The target was a bacterial protein containing a response regulatory domain, a fold best known from two-component signalling. The site brought together the two ends of its chain, along with nearby loops, helices and a strand.

Target sequence: MEKALSTGIERILFVDDEMLLVTLGKQMLEPLGYEVTTRTSSIEALELFKAHPNRFDLVMTDMTMPNLPGDELALKIAEIRPGIPVILCTGFSHKITEEKAKEMGINAFLLKPILKGVMAETVRRVLDEKD

The starting binder was an antibody Fv: VH: QVQLQQSGPGLVKPSGTLSLTCAVSGASSRRYIYWSWVRQSPGRGLEWIGGIRSDGDTLYSPSLKSRVTMSVDQPKNQFSLHLTSVTAADTAVYYCARRYAFNTYWGQGTLVTVSS VL: DIQLTQSPSSLSVSVGDRVTITCRASQAIFLALAWYQQKPGKAPKLLLYAASTLASGVPSRFSGSGSGTDFTLTISSLQPEDFATYYCQHRKAKAFFGGGTKVEIK

Predicted structure:
Amino acid sequence: MEKALSTGIERILFVDDEMLLVTLGKQMLEPLGYEVTTRTSSIEALELFKAHPNRFDLVMTDMTMPNLPGDELALKIAEIRPGIPVILCTGFSHKITEEKAKEMGINAFLLKPILKGVMAETVRRVLDEKD
Amino acid sequence: QVQLQQSGPGLVKPSGTLSLTCAVSGASSRRYIYWSWVRQSPGRGLEWIGGIRSDGDTLYSPSLKSRVTMSVDQPKNQFSLHLTSVTAADTAVYYCARRYAFNTYWGQGTLVTVSS
Amino acid sequence: DIQLTQSPSSLSVSVGDRVTITCRASQAIFLALAWYQQKPGKAPKLLLYAASTLASGVPSRFSGSGSGTDFTLTISSLQPEDFATYYCQHRKAKAFFGGGTKVEIK
């Protein structure tokens, strides 16, 4: 059987301080059916989420950003909406165990550079996992 | 193993309210589950009536949205349809459907006849 | 809203024939298309999702292709149990169906 990319209709907040990377993330996800909102400021992403806490189904965020890093953004978002899934995008293998990541409300990691197939599978798995 | 069992009256008077319930068994908990109601008039195709996500977001077919409501009763694991002001044009087999991941599970169907 | 146009509306065919059914979306839906088979008095049965992925237990004579707006369901060699009505459905927000294609014995 031929493997196909997973699709969806969910609403994603995608945060990365580099404009090229948020543009690329949107271009990878929208053809799969997702509604993607991008921000290049973690502070602006947090303010958007505070204003509309029920608009999003998934947060995808870069780890390293000025002012508010992605893991801290995830914690603040989880305080506003407990149980929302968060995917953290990072350039390295990190020091955080999966057990500690779950305590911080982080459901998966994507290693940069993000491959479209890996991203599609990870997004679908995180959205479909049981709570 | 997932089973959707429909219940509700098969006969409704004109101008009344059509009410159906779909109960689920054998399903595992999932973060996001999509419920829908679909109907099929005699000799006609499938018509999507509307759907609801497990977190309460609801979308309705534009032609029916003024008359339709849907709800989920999480403790009872039940999904309900209410269609008001019915006419003979609403006579159909009504199906509930539940989707998670890429699978769609269907109820057995309920023929609802709108007649005096 | 995204409408689906299915063609043909019916086919008269024989066992062993190759059957091709098309579904066209009014806007790009990329891979967000499913195909169903329905026999009289029964609920629809999922055949394919994501345009081309076979659902569990579906015979390999069924295949799907397409992305974007134009999609095809193919039955490579029709079997007696394949006489049925076939529907496409997109999996965007308002998940409308195509009009259906009745495949009947010649």

Residues were numbered sequentially along each chain, not by an antibody scheme. All structures and binding changes here came from computational prediction, not from laboratory measurement.

At the start, heavy-chain CDR-H1 and CDR-H2 made most of the contacts, around target I9, E10, R11, D57 and the C-terminal stretch. Light-chain F30 rested against target E30 and P31. Each variant was made from, and compared with, the best design so far, the working design.

The first variant, heavy-chain R31S+Y32N, was a much poorer predicted binder. R31 had hydrogen-bonded to the backbone of target G83, V126 and E129 and lain against P85. Y32 had packed against target D57 and L127 while hydrogen-bonding to the D57 backbone. With the shorter side chains, the antibody could not be placed reliably. Lost reach and packing were plausible causes, but the two swaps could not be separated.

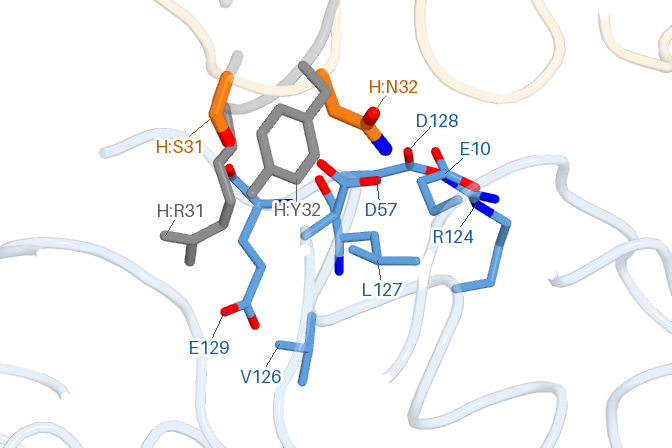
Heavy-chain R31S+Y32N is overlaid on the earlier pose near target D57, V126, L127 and E129, with old side chains gray, new ones orange and target residues blue. Here and below, any dashes link polar atoms that lie close in one sampled model; the text counts only contacts that most of the models share.

Light-chain A93P, in CDR-L3, was predicted to be deleterious. The alanine had no consistent target contact, and the proline version had no dependable binding position. Proline restricts the backbone and removes an amide hydrogen, so it may have disturbed the loop.

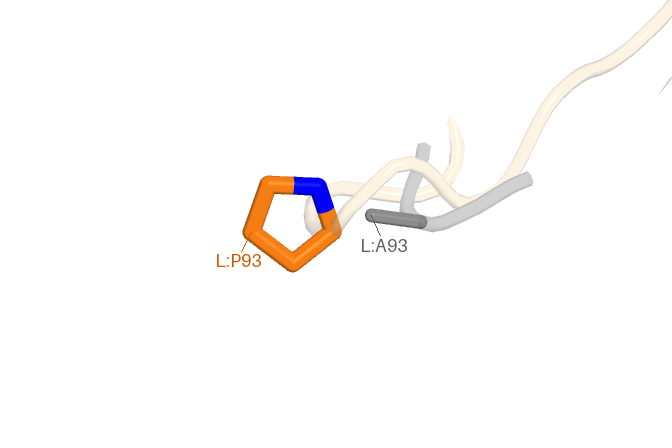
Light-chain A93P is shown with no target residue close enough to draw.

Light-chain A32L, in CDR-L1, increased predicted affinity. Where alanine had made no lasting contact, leucine packed against target T7, L32 and G33, suggesting that it filled available space with nonpolar surface. Elsewhere, heavy-chain R30 gained a salt bridge to target D128 and heavy-chain F102 met target A4, although light-chain K92 lost its hydrogen bond to the target G33 backbone. This became the working design.

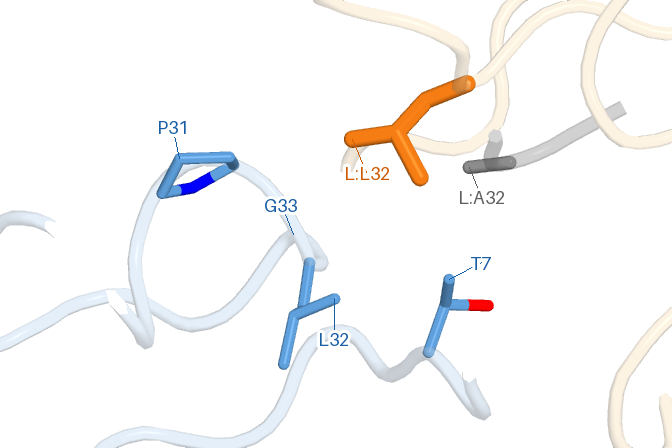
Light-chain A32L is shown beside target T7, P31, L32 and G33.

Heavy-chain Y100F, in CDR-H3, came out far behind in the prediction. The swap removed only a hydroxyl, from a residue with no regular hold on the target, yet the placement of the antibody became uncertain. The contacts did not explain this.

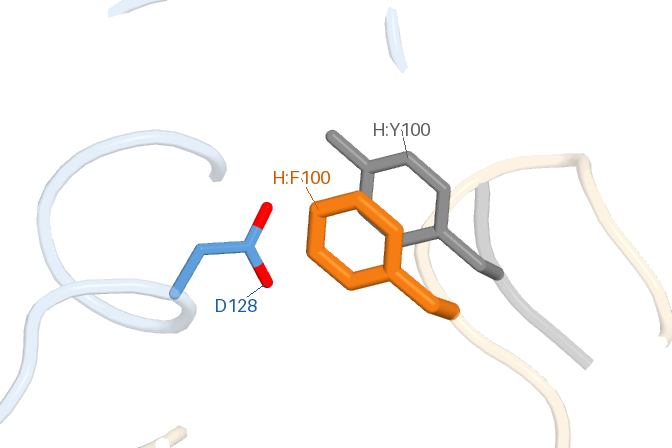
Heavy-chain Y100F is shown near target D128.

Light-chain A93P, tried on the updated working design, made the modelled interaction much weaker. The alanine now grazed target I9, and proline again left the complex poorly defined. Both results fitted a loop that accommodated proline badly here.

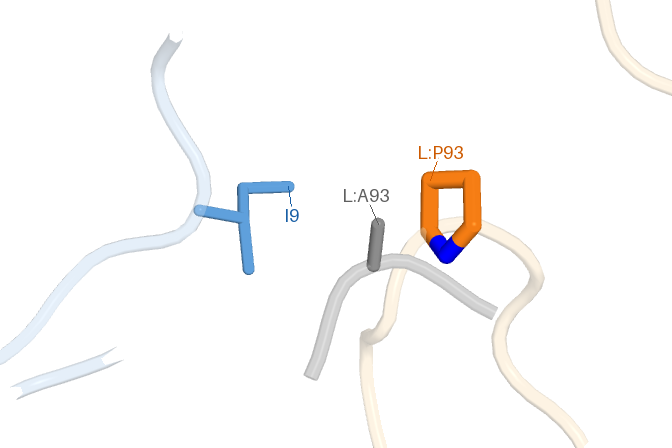
Light-chain A93P is shown near target I9.

With heavy-chain L59Y, in CDR-H2, predicted affinity fell sharply. The leucine had not consistently touched the target, and no trustworthy arrangement emerged with tyrosine. The larger ring might have disturbed neighbouring residues, but the contacts offered no direct explanation.

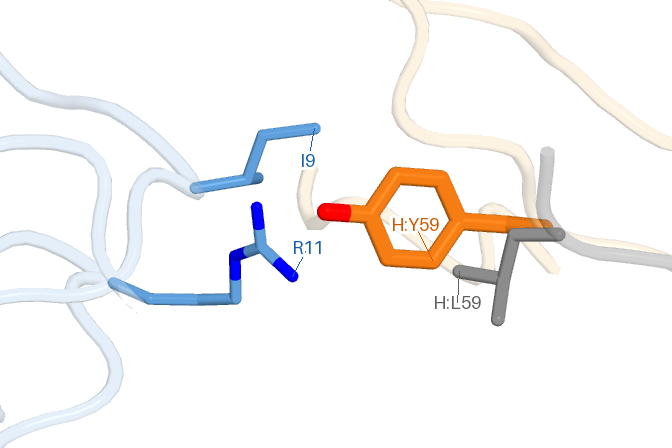
Heavy-chain L59Y is overlaid on the earlier pose near target I9 and R11.

Heavy-chain Y32G + light-chain F30N was predicted to be strongly deleterious. It removed the ring lying against target D57 and L127 and the ring lying against target E30 and P31, and the binding position became unclear. Either loss could have contributed.

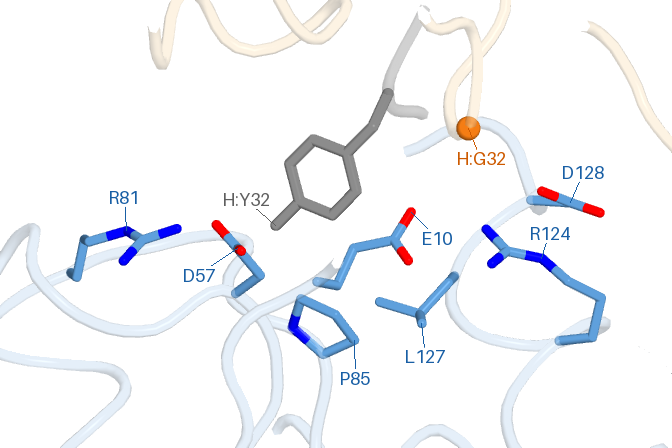
Heavy-chain Y32G is overlaid on the earlier pose among target residues including E10, D57, P85 and L127.

Heavy-chain Y100F+A101S was a better predicted binder. Neither original residue had engaged the target steadily, and F100 still did not. S101, however, hydrogen-bonded to the backbone of target T7, and light-chain A93 now packed against target I9. Because Y100F alone had fared so badly on the same background, the serine appeared to make the difference, its small hydroxyl suiting an exposed loop backbone. A101S was never tried alone, and both swaps were carried forward.

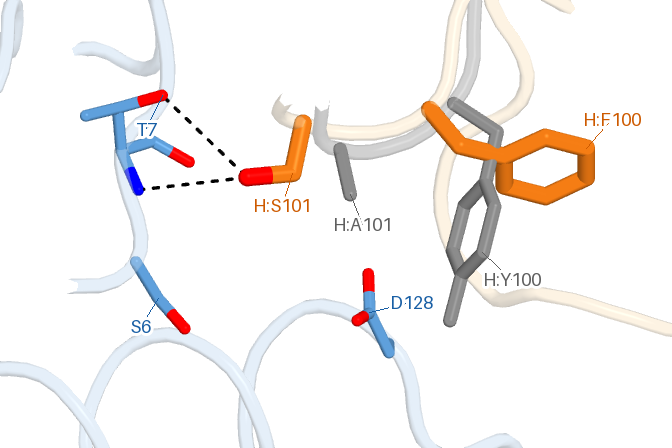
Heavy-chain Y100F+A101S is shown with target S6, T7 and D128.

Light-chain K92G, in CDR-L3, came out ahead in the prediction. Lysine and glycine each only brushed target I9, so the new contacts lay elsewhere: heavy-chain R99 packed against I9, and the backbone of heavy-chain S101 hydrogen-bonded to target T7. Removing a long, charged side chain may have let CDR-H3 settle closer. The swap joined the working design.

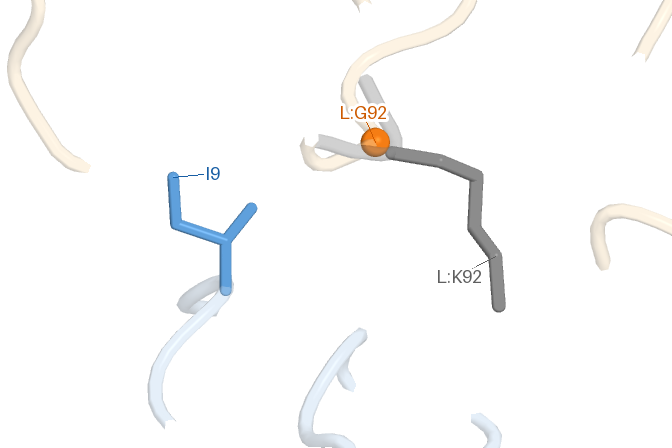
Light-chain K92G is shown beside target I9.

Heavy-chain Y34L, in CDR-H1, greatly decreased predicted affinity. Tyrosine had packed against target I9 and E10 and hydrogen-bonded to E10, whereas leucine kept only the I9 contact. The interface also shifted. Heavy-chain R53 gained contacts with target I9, R11 and E35, while heavy-chain R30 and R31 lost bonds to target D128 and V126. Nonpolar packing alone seemed insufficient here.

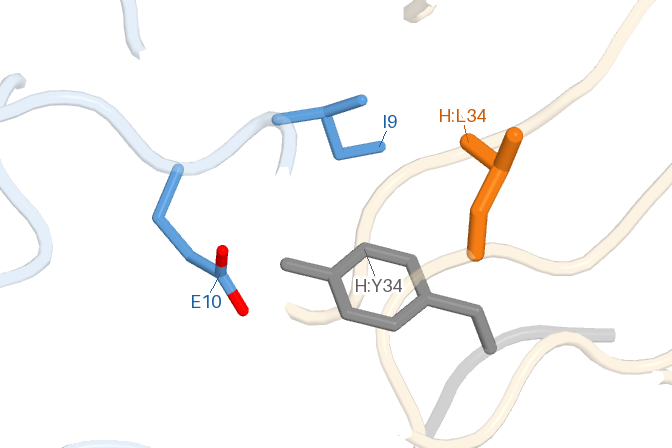
Heavy-chain Y34L is shown with target I9 and E10.

Light-chain F30N, in CDR-L1, weakened the modelled interaction. Asparagine still touched target P31, but its small polar group was probably a poorer partner for proline than an aromatic face. Farther away, heavy-chain R99 lost its packing against target I9, and heavy-chain S101 lost hydrogen bonds to target T7.

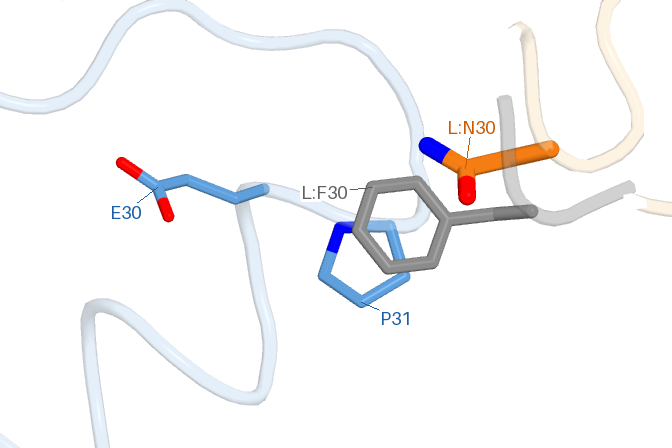
Light-chain F30N is shown beside target E30 and P31.

Heavy-chain L59Y + light-chain F30N was a far poorer predicted binder. Y59 found no stable target contact, and N30 stayed against target P31. Heavy-chain R30 and R31 rearranged along the target's tail, giving up the D128 salt bridge and bonds to the D128 and E129 backbone, while picking up other contacts with D128, K130 and D131. The drop exceeded that of F30N alone, suggesting an added, indirect cost from L59Y.

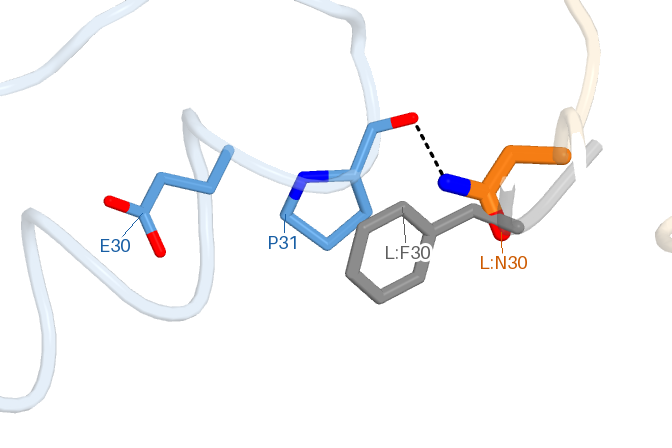
Light-chain F30N is shown in the paired variant with target E30 and P31.

Heavy-chain Y32G alone was predicted to be highly deleterious. Glycine could supply neither the packing against target D57 and L127 nor the hydroxyl that reached the D57 backbone, and the antibody had no well-defined position. Losing this tyrosine was thus enough for a large predicted penalty.

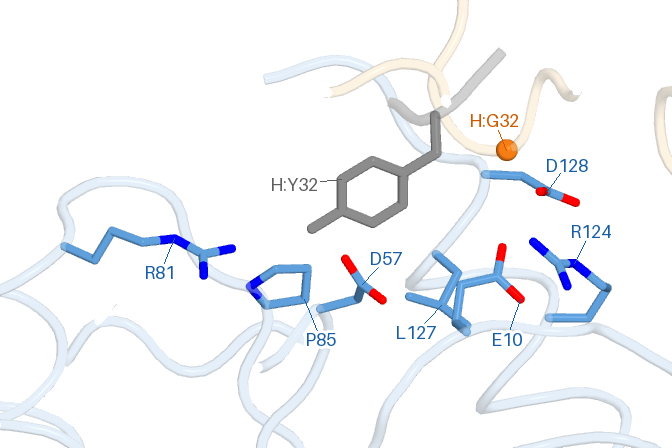
Heavy-chain Y32G is shown among target residues including D57, R124, L127 and D128.

Heavy-chain Y32G + light-chain F30N, repeated on the current working design, finished well behind in the prediction. With the rings gone from target D57, L127 and P31, the placement was again unreliable. The swaps adopted since this pair first appeared did not compensate.

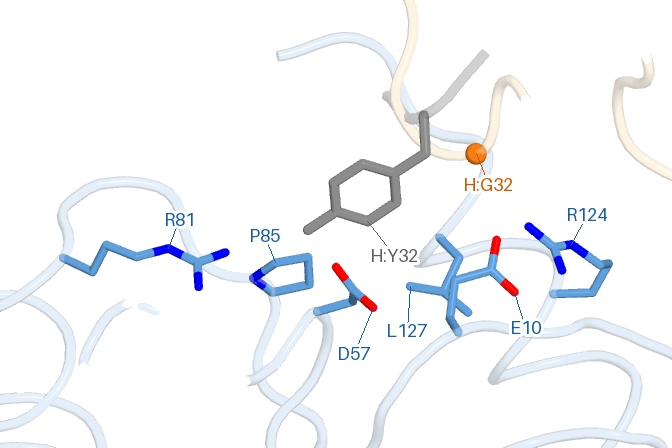
Heavy-chain Y32G is shown in the paired variant near target E10, D57, P85 and L127.

Heavy-chain Y34I caused a large decrease in predicted affinity. In place of the tyrosine's contacts with target I9 and E10, no convincing interface emerged. Like leucine, isoleucine lacks both the ring and the hydroxyl, so either feature could have mattered.

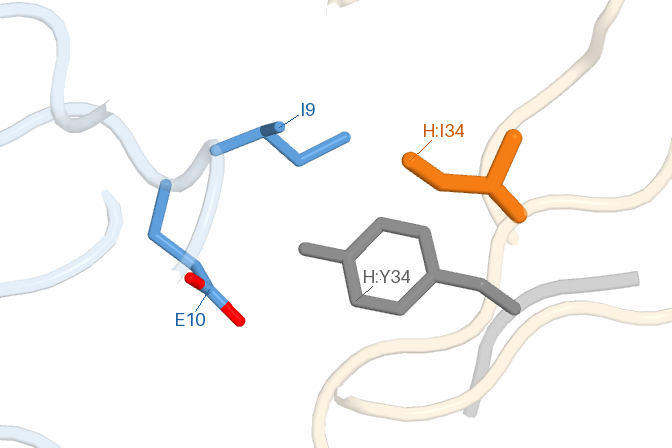
Heavy-chain Y34I is shown with target I9 and E10.

Light-chain A95G, in CDR-L3, was a poorer predicted binder. Neither residue kept contact with the target, but heavy-chain S101 lost its hydrogen bonds to target T7. The alanine may have helped support the neighbouring loops.

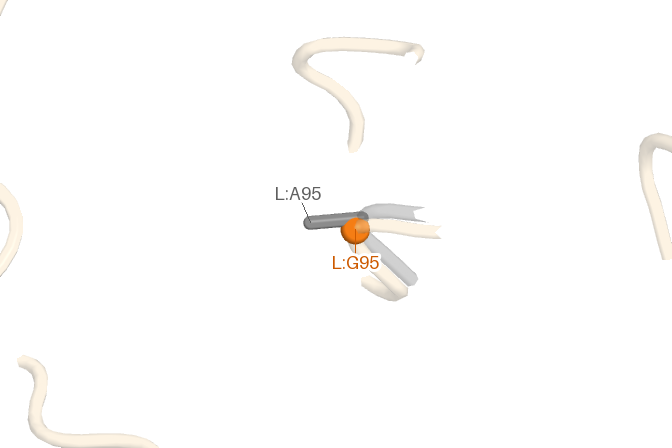
Light-chain A95G is shown with no target residue within drawing range.

The best design overall therefore carried light-chain A32L+K92G and heavy-chain Y100F+A101S. It was a far better predicted binder than the start, although confidence in its modelled interface was only moderate.

Final sequence: VH: QVQLQQSGPGLVKPSGTLSLTCAVSGASSRRYIYWSWVRQSPGRGLEWIGGIRSDGDTLYSPSLKSRVTMSVDQPKNQFSLHLTSVTAADTAVYYCARRFSFNTYWGQGTLVTVSS VL: DIQLTQSPSSLSVSVGDRVTITCRASQAIFLLLAWYQQKPGKAPKLLLYAASTLASGVPSRFSGSGSGTDFTLTISSLQPEDFATYYCQHRGAKAFFGGGTKVEIK

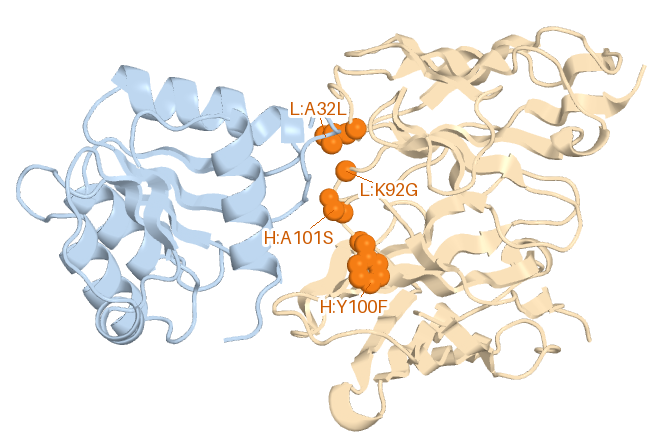
The whole final complex is shown with the target pale blue, the binder pale orange and side chains that differ from the start as orange spheres.

For this target, the predictions favored keeping tyrosines at heavy-chain 32, against target D57 and L127, and at heavy-chain 34, against target I9 and E10. Around them, heavy-chain R30 and R31 held the target's acidic tail, while heavy-chain R53 and D57 formed salt bridges with target D57 and R11 respectively, though none of these was tested alone.

Toward the target's N-terminus, the predictions favored a small hydrogen-bonding serine at heavy-chain 101 for target T7, with heavy-chain F102 packed against target A4, L5 and S6. They also favored leucine at light-chain 32 against target T7, L32 and G33, an aromatic ring at light-chain 30 over target P31, and glycine over lysine at light-chain 92. They argued against replacing the contacting aromatics with smaller or aliphatic residues, and against proline at light-chain 93, glycine at light-chain 95, tyrosine at heavy-chain 59, and heavy-chain Y100F without its neighbouring serine.